# Fitting a helical minibinder to ribosomal protein bL25

A binding site made of exposed strands and polar loops poses a chemical problem. Acidic and basic side chains lie close together, and each polar group that a binder covers needs a partner to replace water. The target here, an L25 domain-containing large ribosomal subunit protein bL25 from Actinomycetota, presented such a site.

Target sequence: MEERTLAAAKGRSTGSRESRRLVRAGRVPAIVYGGGEESVLLTVDSQEFERFMRTTPPGERVVSLRFDDGTAMTVTTHQVDRHPFRDYVRHVDFLRTSVS

Starting 91-residue binder: NKMSDAELRRGLRRLLLEGIGFTDIKYVAHEVRRVLGDEKKLDKAIKRARRNLNLSDDKFDELAKLVIRNVGKNPEFFEDLSEVRDELDAQ

Predicted complex (target, then binder):
Amino acid sequence: MEERTLAAAKGRSTGSRESRRLVRAGRVPAIVYGGGEESVLLTVDSQEFERFMRTTPPGERVVSLRFDDGTAMTVTTHQVDRHPFRDYVRHVDFLRTSVS
Amino acid sequence: NKMSDAELRRGLRRLLLEGIGFTDIKYVAHEVRRVLGDEKKLDKAIKRARRNLNLSDDKFDELAKLVIRNVGKNPEFFEDLSEVRDELDAQ
């Protein structure tokens, strides 16, 4: 059974210029919210995220975000913002899975 | 004198044009909404957001004011920024 996992890096957003730089570097700026907890600013690898989206049915988009410190967070994709003219993801909202 | 939907949308567009990012707006909106109605928690959330976001004080204050004023009544405008962002990216 294939486990759905995405490597993630915690960090902060620095505006639209930084977002374009991240996208050119193959990263997708993202946020985790929900569950009554503080929101987390992060990035994920663009190719890994696209693979996850391509291989996961819309109703089954639960994924484990794994961070460099060895911690993990179970989330679902809540909103995916794609560029209107180019084939890439500009931003992802993840929603904490508070029921486990 | 509540802000109309059109005024809120123009405010969001202005923030984006000033270089405030999609994620910055969503972060502040979710943090404020999470603690709306508790002044002590709101003060703490705003201080944390200012520290965590890489914005000048002027830009952060502008963003926070717009969110605090509107996120309780119009949360949907902060959830779906794609239309405003698509318009800007189309240029």

All structures and outcomes came from computational prediction, and real binding may differ. Each mutant was built on and compared with the baseline, the best design up to that point. Residues belong to the binder unless identified as the target's.

## The acidic loop and the strand face

The first mutant combined R34N in helix 2 with R51W in helix 3. Arg34 had rested against target Gly36, Glu37 and Glu38, while Arg51 had made a backbone hydrogen bond to target Arg12. The pair was predicted to weaken binding. No reliable pose emerged, but removing positive charge beside an acidic loop was a plausible cost.

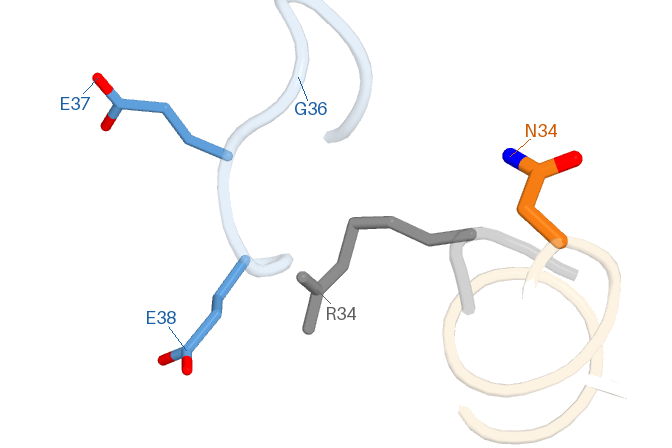
R34N beside target Gly36, Glu37 and Glu38, with the old side chain gray, the new one orange and target residues blue. These views use one predicted model apiece and draw its polar contacts as dashes; only those that persist from model to model count as bonds in the text.

R34Q changed the same loop contact, while E79Y replaced a helix 5 glutamate near the like-charged target Asp93. The prediction placed this mutant below the baseline. Its position was uncertain, though losing Arg34 may have outweighed any relief of repulsion.

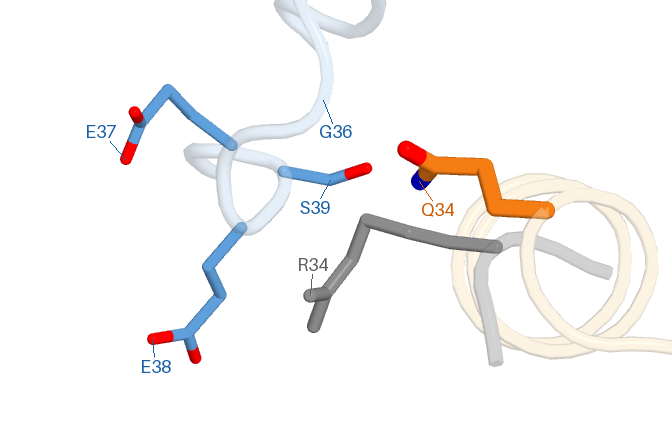
R34Q beside target Gly36 through Ser39.

R34Y came with R85I in helix 5, where Arg85 had formed a salt bridge with target Asp81 and lain against target Arg90. Modeling suggested much looser binding, with no dependable complex. All three mutants lacking Arg34 had fared worse, although none isolated that loss.

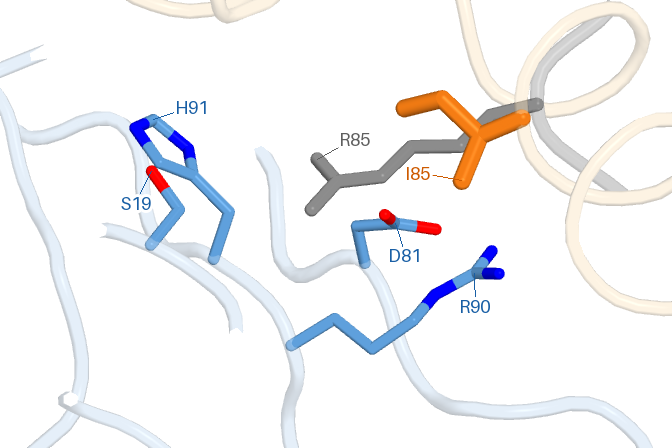
R85I with target Ser19, Asp81, Arg90 and His91.

N52E altered a helix 3 residue with a backbone hydrogen bond to target Arg12, and R85Y removed the bridge to target Asp81. Predicted binding was essentially unchanged, so the baseline stayed. Glu52 only grazed the target, Tyr85 lay against target Arg90, and Glu31 gained contact with target Glu38. An aromatic ring may have preserved the packing that arginine's flat end provided.

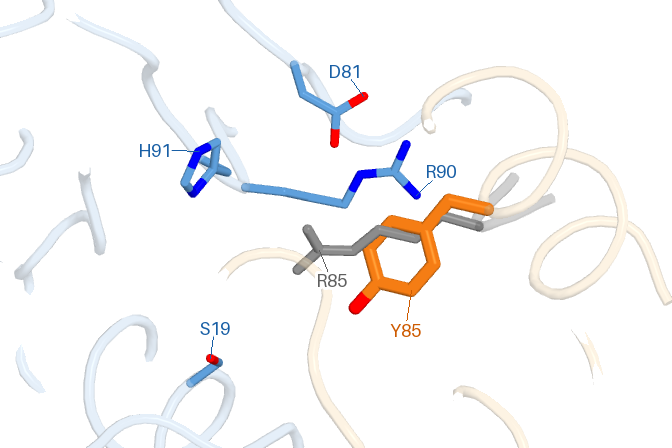
R85Y with target Ser19, Asp81, Arg90 and His91.

F22Y added a hydroxyl to a helix 2 ring resting on target His91, while D89S removed a helix 5 salt bridge to target Arg90. The computed ranking put the pair above the baseline, and both were kept. Tyr22 still met target His91, and Ser89 had no stable partner, so the contacts did not explain the gain.

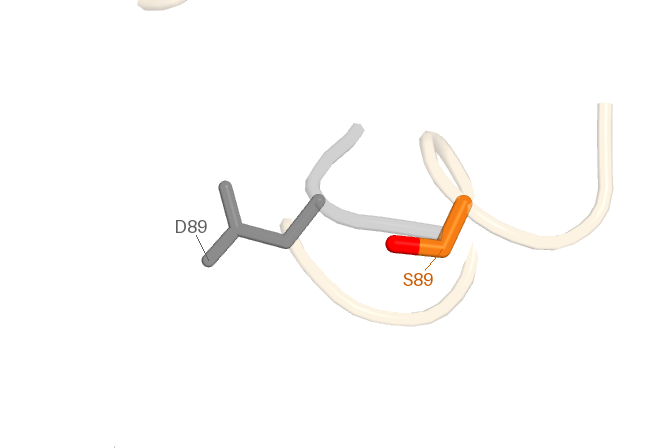
D89S, with the old binder laid onto the new pose and no target residue close enough to draw.

E31D shortened a helix 2 side chain that touched target Glu38 and hydrogen-bonded to target Ser39. Alongside it, S82D changed a helix 5 serine with no consistent contact. The modeled complex suggested tighter binding, and this became the baseline. Asp31 kept both the side-chain and backbone bonds to target Ser39, Asp82 bonded to target Gln79, and Arg48 reached the target's Ser39 backbone. The added bonds may have outweighed Tyr27's lost contact with target Ile31.

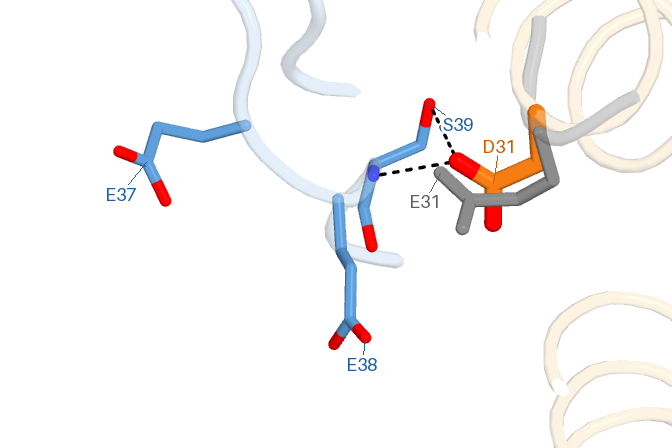
E31D beside target Glu37, Glu38 and Ser39.

## Charged groups across the strands and their edges

R85E and S89D introduced two acids into helix 5. Arg85 had bridged to target Asp81, while Ser89 in this baseline touched target Pro84 and bonded to target Arg90. The changes were predicted to weaken binding greatly. No trustworthy pose resulted, but crowding acids near Asp82, Asp86 and target Asp81 may have been costly.

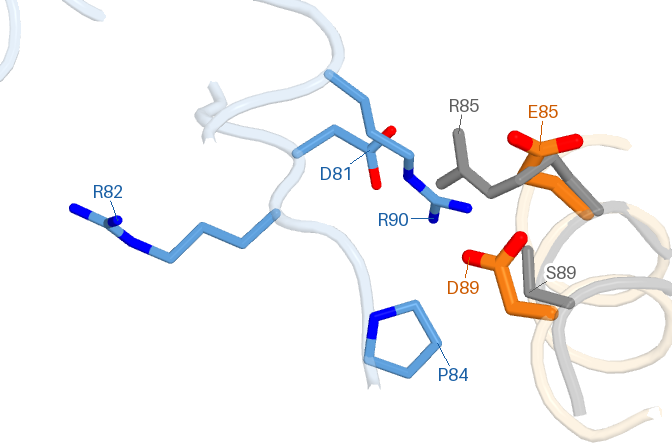
S89D and R85E laid onto the earlier pose, near target Asp81, Arg82, Pro84 and Arg90.

G19A added a methyl to a loop glycine that brushed target Ser16. K26R enlarged a helix 2 lysine that bonded to target Gln79, touched target His91 and paired with target Asp93. The prediction fell far below the baseline and left the pose unresolved. Since charge was conserved, side-chain fit or loop geometry was the likelier problem.

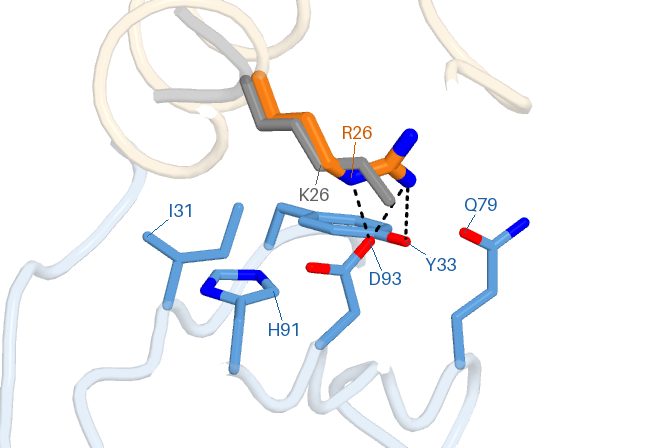
K26R among target Ile31, Tyr33, Gln79, His91 and Asp93.

D31E lengthened the acid bonded to target Ser39, and R85E reversed the charge facing target Asp81. The model suggested little change in binding, and neither was retained. Glu31 preserved the bonds, Glu85 bridged to target Arg90, Thr23 met target Ile31, and Ala90 met target Phe85. One salt bridge had apparently substituted for another.

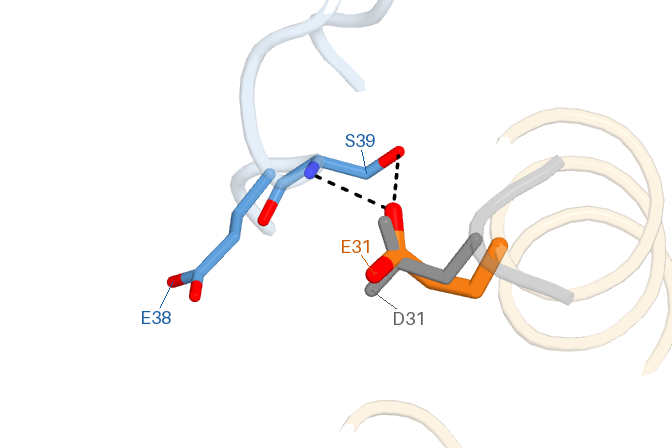
D31E beside target Glu38 and Ser39.

D31E, again at the target Ser39 contact, was next paired with N54D, at a loop position without a steady partner. Binding was predicted to weaken sharply. Glu31 held its bonds and Asp54 skimmed target Arg12, but the hydrogen bonds from Arg48 and Asp82 disappeared. Glu79 gained a backbone bond to target Gln79 but approached target Asp93, suggesting an unfavorable shift across the interface.

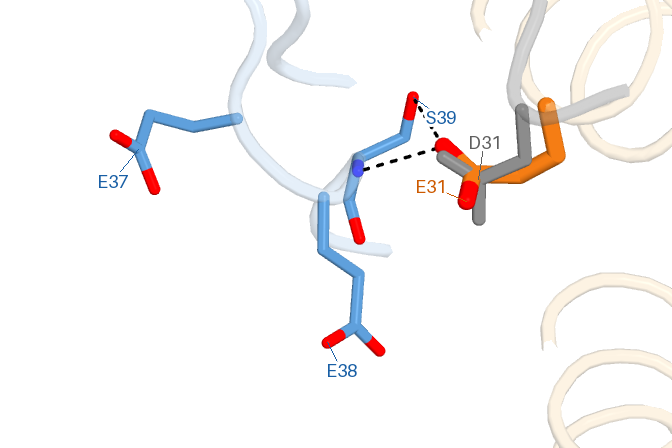
D31E beside target Glu37, Glu38 and Ser39.

N54D at that free loop position was then combined with R85E, replacing the partner of target Asp81. The calculation ranked this mutant far below the baseline and could not place it reliably. Added negative charge was a possible cause, but no contacts were available to support that.

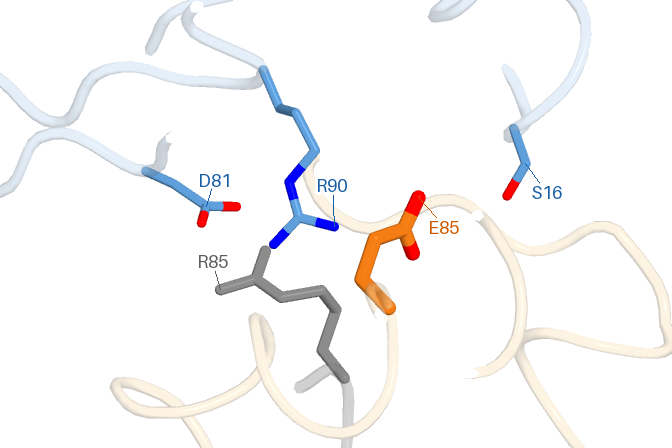
R85E with target Ser16, Asp81 and Arg90.

## Helix 2 and the flanking loops

K26S removed the lysine paired with target Asp93, and R48Q removed the helix 3 arginine that engaged target Glu38 and Ser39. Modeling suggested far looser binding. No clear pose remained, plausibly because two salt bridges were lost at once.

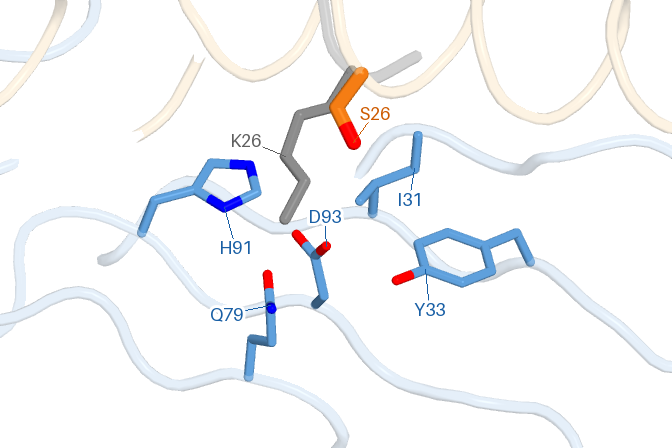
K26S among target Ile31, Tyr33, Gln79, His91 and Asp93.

D24T replaced a helix 2 acid bonded to target Ser13, while L53H replaced a loop leucine lightly touching target Arg12, Ser13 and Leu41. Together they were expected to weaken binding severely. The complex was poorly defined, and either a lost hydrogen bond or disturbed nonpolar packing could have contributed.

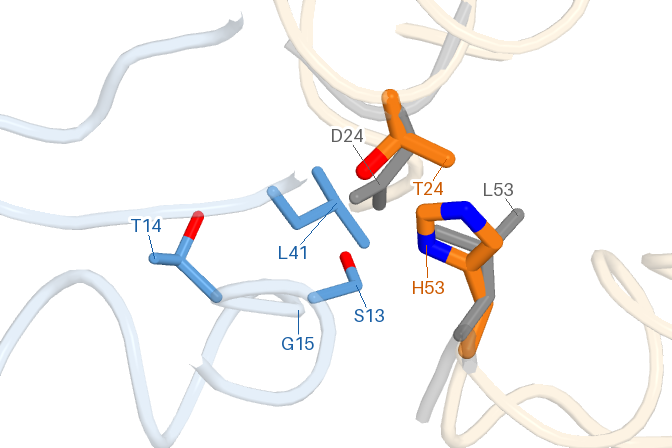
D24T and L53H laid onto the earlier pose, near target Ser13, Thr14, Gly15 and Leu41.

Y22F removed a hydroxyl that in this baseline bonded to target Gln79, and D31T removed the carboxylate holding target Ser39. The prediction placed the pair far below the baseline, without a settled pose. Phe22 had been workable in the starting design, which cast suspicion on Thr31 without isolating it.

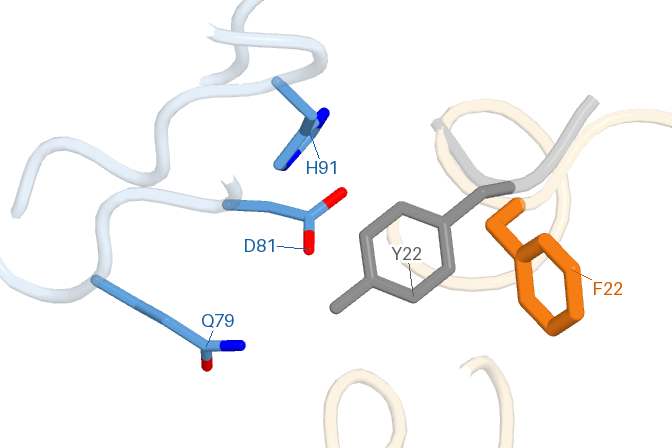
Y22F laid onto the earlier pose, near target Gln79, Asp81 and His91.

D5S in helix 1 accompanied N54D, and neither old residue had a lasting target contact. The modeled complex suggested tighter binding, so both entered the baseline. Asp54 made a backbone-to-backbone hydrogen bond with target Ser13 and rested on target Thr14, while Ser5 remained unengaged. The loop may have seated better, but the two earlier N54D mutants showed that its companions mattered.

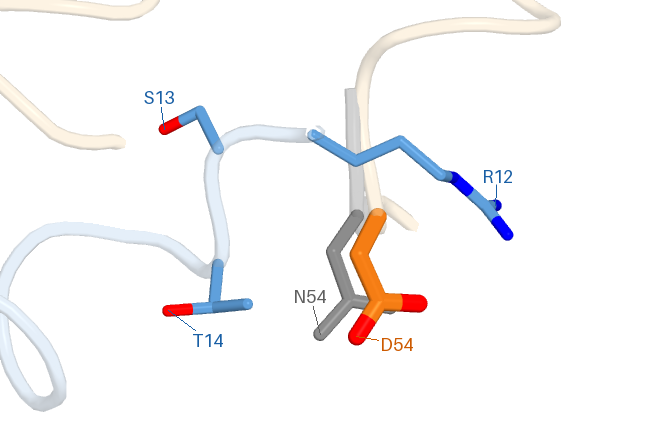
N54D beside target Arg12, Ser13 and Thr14.

G19V replaced the glycine whose backbone now bonded to that of target Ser16, and H30N replaced a helix 2 ring lying against target Tyr33. Predicted binding weakened greatly, and no credible pose was found. Valine may have strained the loop, or asparagine may have given up useful ring packing.

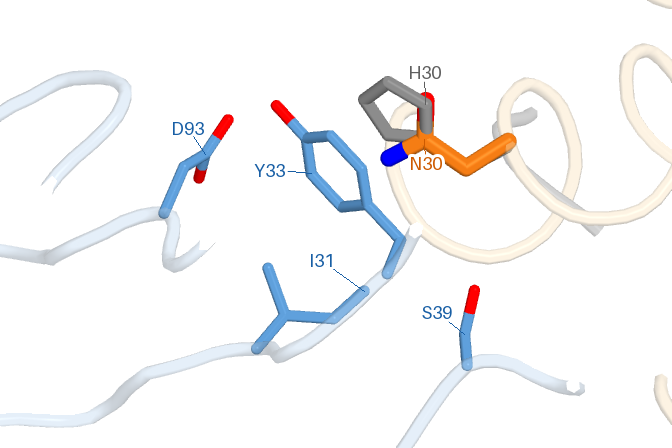
H30N among target Ile31, Tyr33, Ser39 and Asp93.

L16F enlarged a helix 1 residue that grazed target Ser16, while D31E and R85E revisited the contacts with target Ser39 and Asp81. The computed ranking put this mutant above the baseline, and all three were kept. Phe16 had no persistent contact, Glu31 retained its bonds, and Glu85 bridged to target Arg90 despite the nearby target Asp81. Tyr22 gained contact with target Asp81, Thr23 with target Ile31, and Asp24 with the target's Gly15 backbone. D31E with R85E had earlier been neutral, so Phe16 or the intervening changes may have helped helix 2 settle.

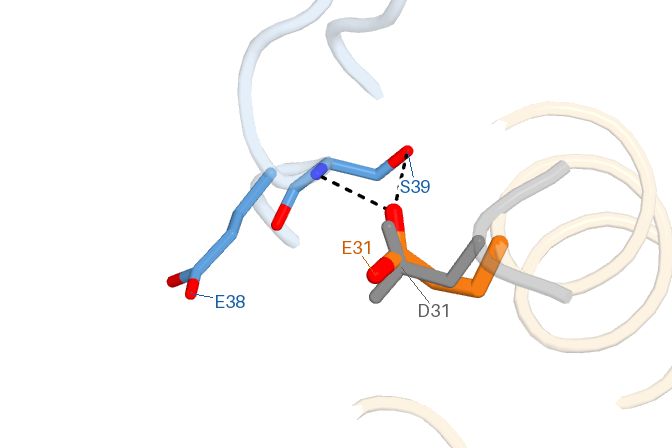
D31E beside target Glu38 and Ser39.

## The whole interface

That last mutant was the best overall and was predicted to bind far better than the start. It carried D5S, L16F, F22Y, N54D, S82D, R85E and D89S, with position 31 back at glutamate.

Final sequence: NKMSSAELRRGLRRLFLEGIGYTDIKYVAHEVRRVLGDEKKLDKAIKRARRNLDLSDDKFDELAKLVIRNVGKNPEFFEDLDEVEDELSAQ

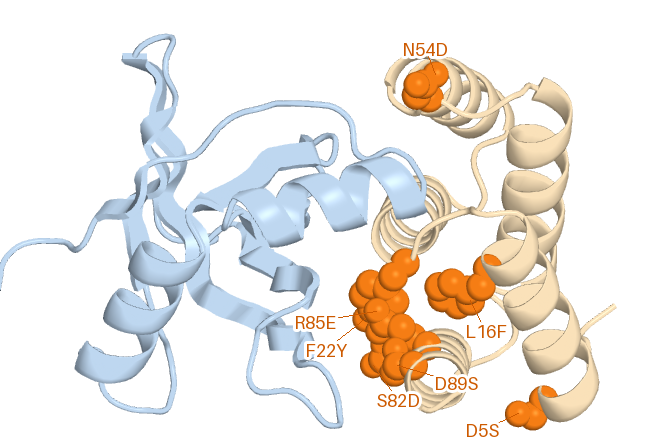
The final complex, with the target pale blue, the binder pale orange and side chains that differ from the start as orange spheres.

The predictions favored an interface centered on helix 2. Rings at positions 22, 27 and 30 covered target His91, Leu41 and Tyr33, respectively, while Thr23 and Asp24 supplied hydrogen bonds. Lys26 paired with target Asp93, either acid at position 31 held target Ser39, and Arg34 and Arg48 complemented the target's acidic loop.

On helix 5, the favored designs offered Asp82 to target Gln79, and Asp86 and Ser89 to target Arg90. Position 85 could accommodate arginine, tyrosine or glutamate, but Glu85, like Asp54, was favored only in certain combinations.

The predictions disfavored mutants that enlarged Gly19, replaced Lys26 even with arginine, removed Arg34, Arg48 or the His30 ring, exchanged the acids at 24 or 31 for threonine, or put acids at both 85 and 89. Because changes always came in groups, these cautions applied more firmly to the combinations than to any single residue.